# Mutational analysis of a minibinder against a *Nitzschia inconspicua* protein

The target is a polyketide cyclase / dehydrase and lipid transport domain containing protein from *Nitzschia inconspicua*.

Target sequence: MSKVQKSTLYYPDRAPVRLQLEVDLQSSPEDVWKALLDYPSWPKWFPNVKSCFETTPLPKVADNNPSYPLGSTRRIDIGGVVFDEEIIAYDDGSSLNDKERQPKVWAFSVYETSQPILNCAVERVVLEPLYKENDESGTTVVGTRVRYAGGMDVVWYLPFLKPILKRNMNQAWKQGLERLDQYISMQQNK

Starting binder: DDEEDEKVEEMIKKLREELLKFLKNFSGDDDDDDSDDEIKERFLKLFNANEDLIKLAFRKEVEEKR

Every structure and effect reported here is a computational prediction rather than a measurement.

## Step 1. Position 19

Mutating binder leucine 19 to phenylalanine ranks far lower than the starting design, which remains the incumbent. From helix 1, Leu19 rests against target Ile117 and Leu158, whereas Phe19 meets Leu161 and Leu165. The ring is probably too bulky to sit where leucine does.

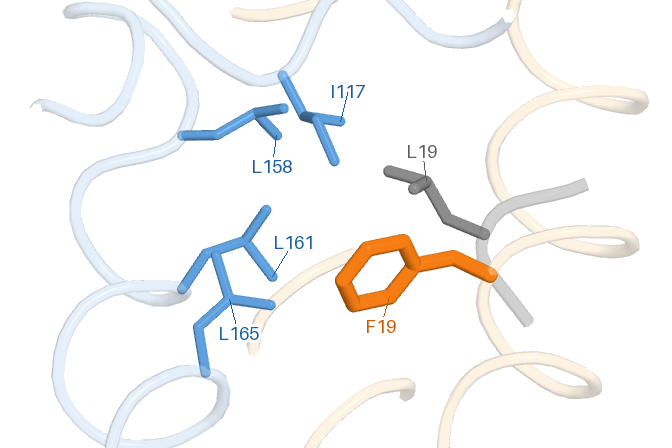
Leucine 19 to phenylalanine near target Ile117, Leu158, Leu161 and Leu165, with the old side chain gray, the new one orange and target residues blue. Throughout, dashed lines are the polar contacts of just the one model drawn; some don't hold up in repeat predictions, and the text doesn't count them.

## Step 2. Position 46

Changing leucine 46 to methionine, in helix 2, is predicted to be harmless but brings no gain, so the incumbent stays. Both hydrophobic side chains lie against target Phe160.

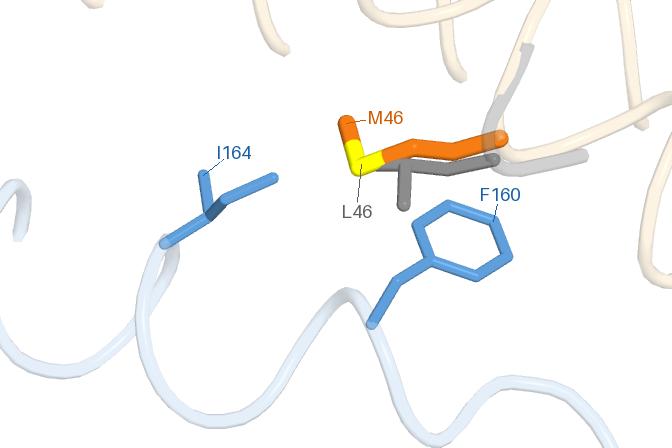
Leucine 46 to methionine beside target Phe160 and Ile164.

## Step 3. Position 22

With phenylalanine 22 to leucine, the modelled interface deteriorates sharply, and the mutation is dropped. In helix 1, Phe22 spans target Ile78, Gly79, Val81 and Leu165, while Leu22 reaches only Val81. This largely nonpolar patch seems to need the breadth of a ring.

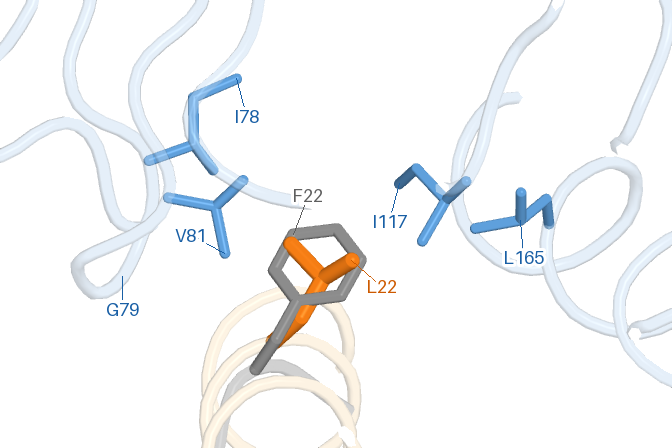
Phenylalanine 22 to leucine with target Ile78, Gly79, Val81, Ile117 and Leu165.

## Step 4. Position 23

Leucine 23 to lysine ranks far lower and is discarded. Leu23, in helix 1, contacts target Leu161 and Ile164, but the variant cannot be placed reliably on the target. A charge against these aliphatic residues is the likely problem.

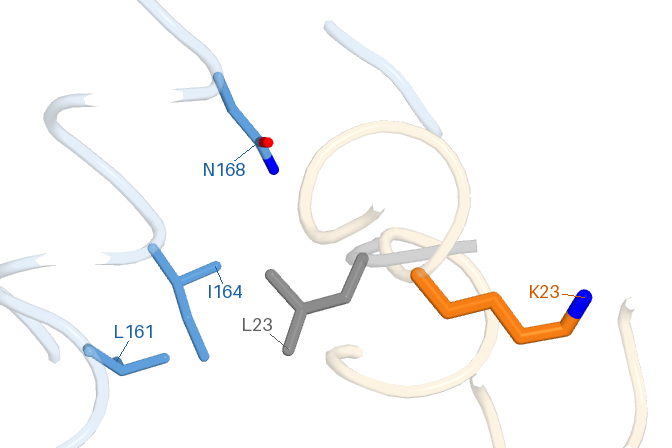
Leucine 23 to lysine near target Leu161, Ile164 and Asn168.

## Step 5. Position 58

Mutating phenylalanine 58 to leucine is predicted to be very harmful, leaving the incumbent in place. Phe58, in helix 2, meets target Pro116 and Tyr157, whose rings are natural partners for an aromatic side chain. With leucine the binding geometry becomes uncertain, suggesting that hydrophobicity alone is insufficient.

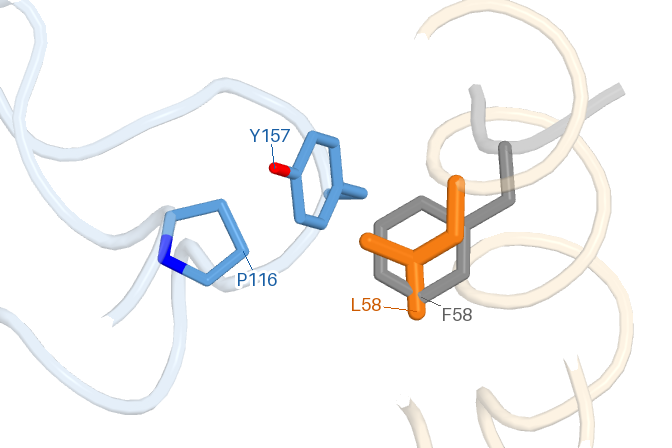
Phenylalanine 58 to leucine beside target Pro116 and Tyr157.

## Step 6. Position 26

Phenylalanine 26 to glutamate ranks far below the incumbent and is set aside. At the end of helix 1, Phe26 touches target Ile78, Asn168, Met169 and Ala172 and makes a backbone hydrogen bond with Asn48. The variant has no dependable modelled arrangement, plausibly because a carboxylate is costly to bury here.

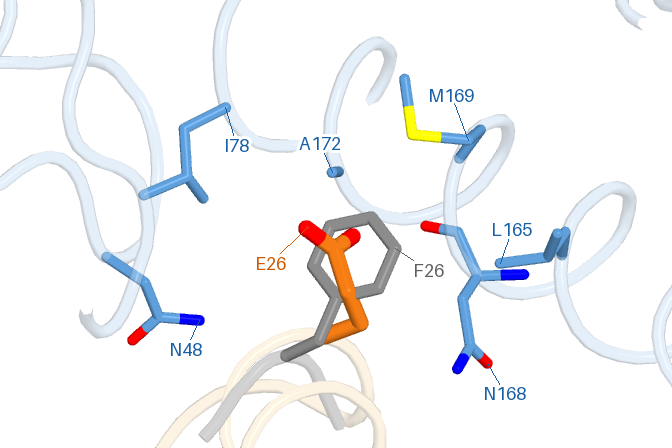
Phenylalanine 26 to glutamate among target Asn48, Ile78, Leu165, Asn168, Met169 and Ala172.

## Step 7. Positions 56 and 58

Combining leucine 56 to phenylalanine with phenylalanine 58 to leucine ranks far lower, and neither is kept. Leu56, in helix 2, only grazes target Trp156, and the variant's placement is again uncertain. Leu58 alone does as much in step 5, so the added ring evidently fails to rescue it.

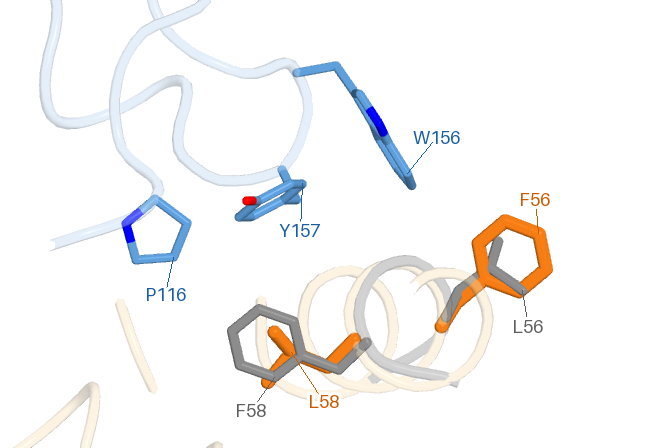
Leucine 56 to phenylalanine and phenylalanine 58 to leucine, overlaid on the earlier design's pose, with target Pro116, Trp156 and Tyr157.

## Step 8. Position 50

With asparagine 50 to tyrosine, the modelled interface improves, and this variant becomes the incumbent. Asn50, in helix 2, touches only target Phe160, whereas Tyr50 also covers Pro159. The wider contact with these nonpolar rings apparently outweighs the loss of binder Phe26's backbone hydrogen bond to target Asn48.

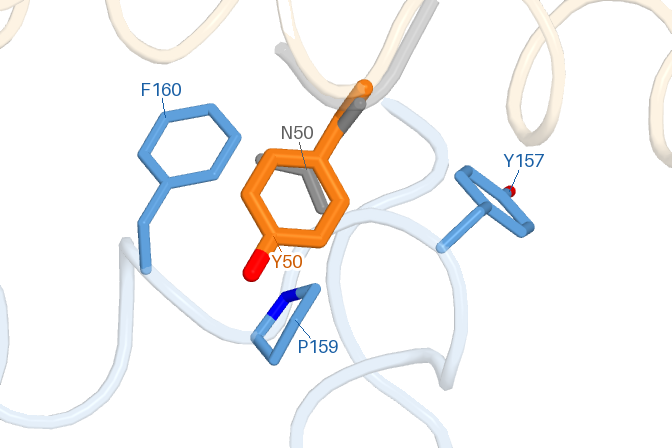
Asparagine 50 to tyrosine beside target Tyr157, Pro159 and Phe160.

## Step 9. Positions 50 and 54

Together, tyrosine 50 to tryptophan and isoleucine 54 to leucine are predicted to be very harmful and are rejected. The incumbent sets Tyr50 against target Pro159 and Phe160, and Ile54 against Tyr157 and Leu158, but the variant finds no reliable fit. Either the larger ring or the altered branching could be responsible.

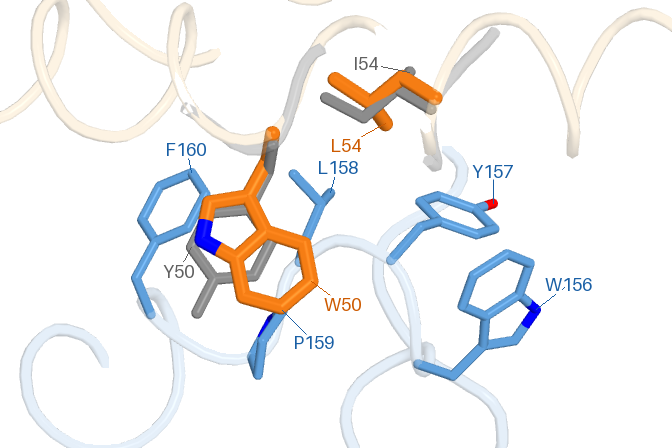
Tyrosine 50 to tryptophan and isoleucine 54 to leucine along target Trp156, Tyr157, Leu158, Pro159 and Phe160.

## Step 10. Positions 26 and 53

Phenylalanine 26 to methionine with leucine 53 to aspartate ranks higher, and both join Tyr50 in the new incumbent. Met26 retains target Asn48, Ile78 and Asn168 but gives up Ala172; unlike glutamate, it keeps the position nonpolar. Asp53, in helix 2, meets target Trp156 and Tyr157 as leucine does. Elsewhere, binder Leu19 gains contact with target Leu158, and binder Asn25 forms a hydrogen bond to the target's Gly79 backbone. These adjustments may contribute, but neither mutation can be credited alone.

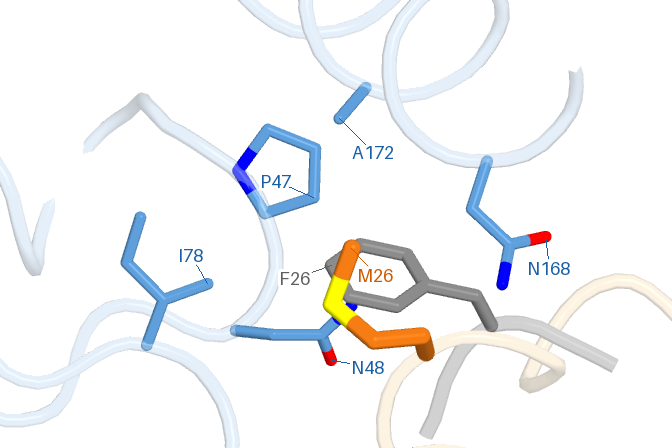
Phenylalanine 26 to methionine among target Pro47, Asn48, Ile78, Asn168 and Ala172.

## Step 11. Positions 46 and 50

Leucine 46 to glycine paired with tyrosine 50 to histidine ranks about level with the incumbent, which is retained. Gly46 nearly loses contact with target Phe160, while His50 preserves tyrosine's contacts with Pro159 and Phe160. A smaller ring seems adequate at position 50, at least in this pairing.

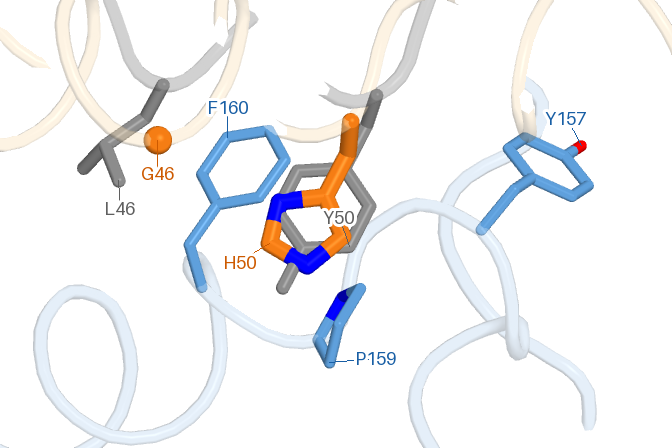
Leucine 46 to glycine and tyrosine 50 to histidine near target Tyr157, Pro159 and Phe160.

## Step 12. Position 6

Mutating glutamate 6 to arginine is predicted to be neutral and is not adopted. Neither side chain, early in helix 1, consistently reaches the target, which probably explains why reversing the charge matters little.

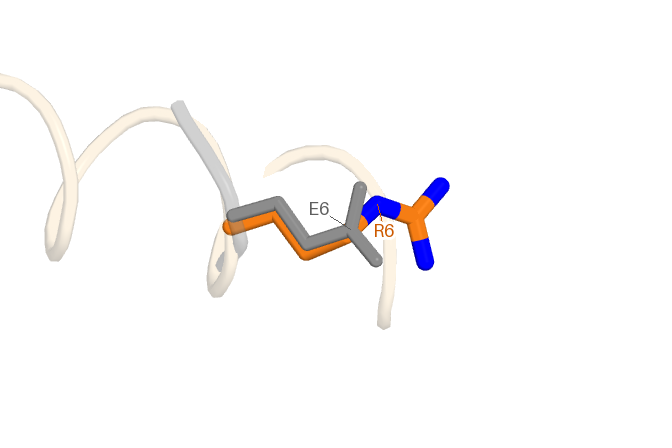
Glutamate 6 to arginine, with no target residue close enough to be drawn.

## Step 13. Positions 28 and 42

The modelled interface holds steady with glycine 28 to valine and arginine 42 to glutamate, so the incumbent stands. Val28, in the loop between the helices, gains contact with target Gln175, while binder Met26 loses target Asn48. Position 42, in helix 2, makes no lasting target contact with either charge.

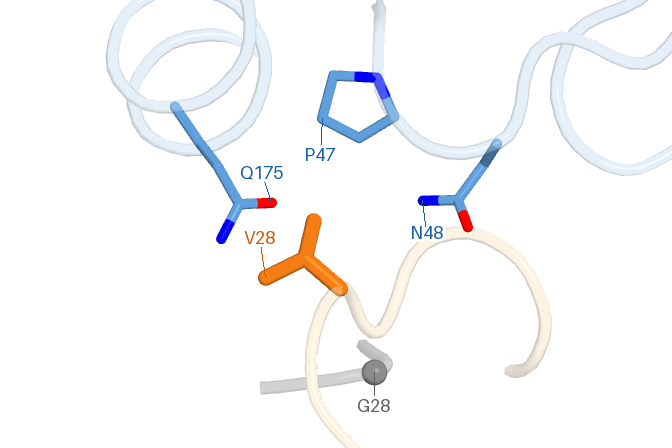
Glycine 28 to valine near target Pro47, Asn48 and Gln175.

## Step 14. Positions 22 and 27

Phenylalanine 22 to methionine with serine 27 to aspartate ranks lower and is not carried forward. Like leucine in step 3, Met22 keeps only target Val81, and binder Asn25's hydrogen bond to target Gly79 also disappears. Loop position 27 has no persistent target contact before or after, making the missing ring the likelier cause.

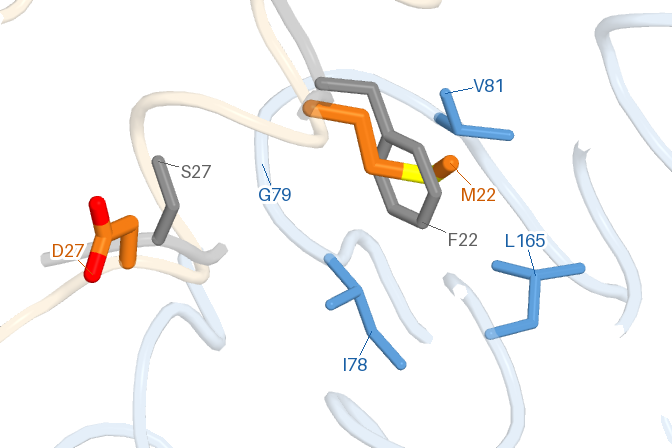
Phenylalanine 22 to methionine and serine 27 to aspartate, with target Ile78, Gly79, Val81 and Leu165.

## Step 15. Position 46

On its own, leucine 46 to glycine is predicted to be harmless, without displacing the incumbent. Gly46 only brushes target Phe160, so leucine's contact appears dispensable, perhaps because binder Phe43, Phe47 and Tyr50 also surround that ring.

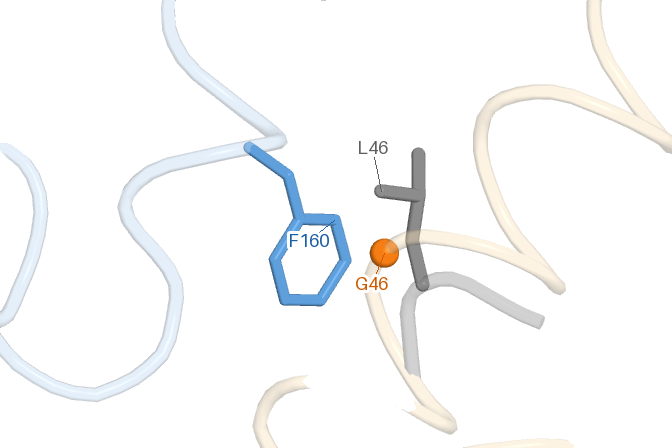
Leucine 46 to glycine beside target Phe160.

## Step 16. Positions 18 and 46

With glutamate 18 to leucine and leucine 46 to aspartate, the modelled interface deteriorates greatly, and both are discarded. Leu18, in helix 1, still touches target Gln115, and Asp46 still touches Phe160. However, binder Leu15 loses target Pro116, and binder Asn25 loses its hydrogen bond to target Gly79. Since position 46 tolerates methionine and glycine, a charge beside Phe160 may be the liability, although replacing the polar partner of Gln115 could also matter.

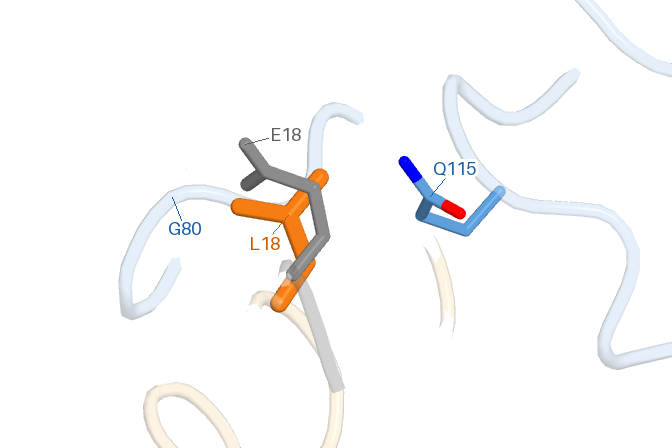
Glutamate 18 to leucine near target Gly80 and Gln115.

## Final design and target preferences

The best design is the incumbent from step 10, carrying Met26, Tyr50 and Asp53. It ranks far higher than the start, and its interface is modelled with confidence.

Final binder: DDEEDEKVEEMIKKLREELLKFLKNMSGDDDDDDSDDEIKERFLKLFNAYEDDIKLAFRKEVEEKR

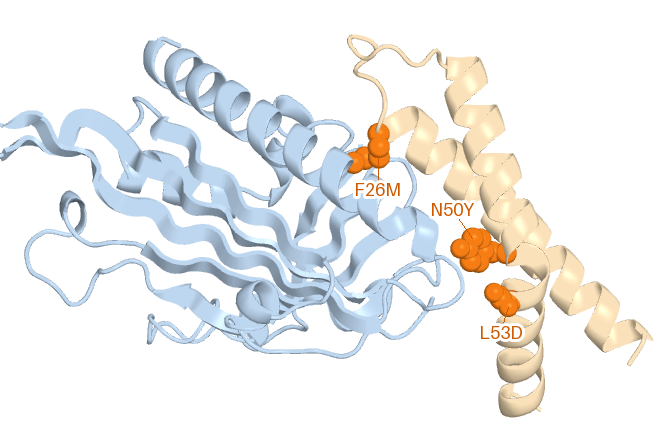
The final complex, with the target pale blue, the binder pale orange and side chains that differ from the start as orange spheres.

The predictions favor a largely hydrophobic face across both binder helices. In helix 1, they favor Leu19 against target Ile117 and Leu158, and Phe22 across target Ile78, Gly79, Val81 and Leu165. Positions 23 and 26 fare best uncharged and nonpolar, with leucine at 23 and methionine or phenylalanine at 26.

In helix 2, the predictions favor tyrosine, or possibly histidine, at position 50 over target Pro159 and Phe160, and Phe58 against target Pro116. Binder Phe43 and Phe47 also flank target Phe160, and binder Ile54 meets target Tyr157 and Leu158, though none of the three is tested alone. Position 53 accepts aspartate alongside Met26, position 46 can shrink to glycine, and positions 6, 28 and 42 appear permissive.

The predictions argue against phenylalanine at 19, removing the ring at 22 or 58, lysine at 23 and glutamate at 26. Trp50 with Leu54, and Leu18 with Asp46, are also disfavored, but the evidence covers them only as pairs.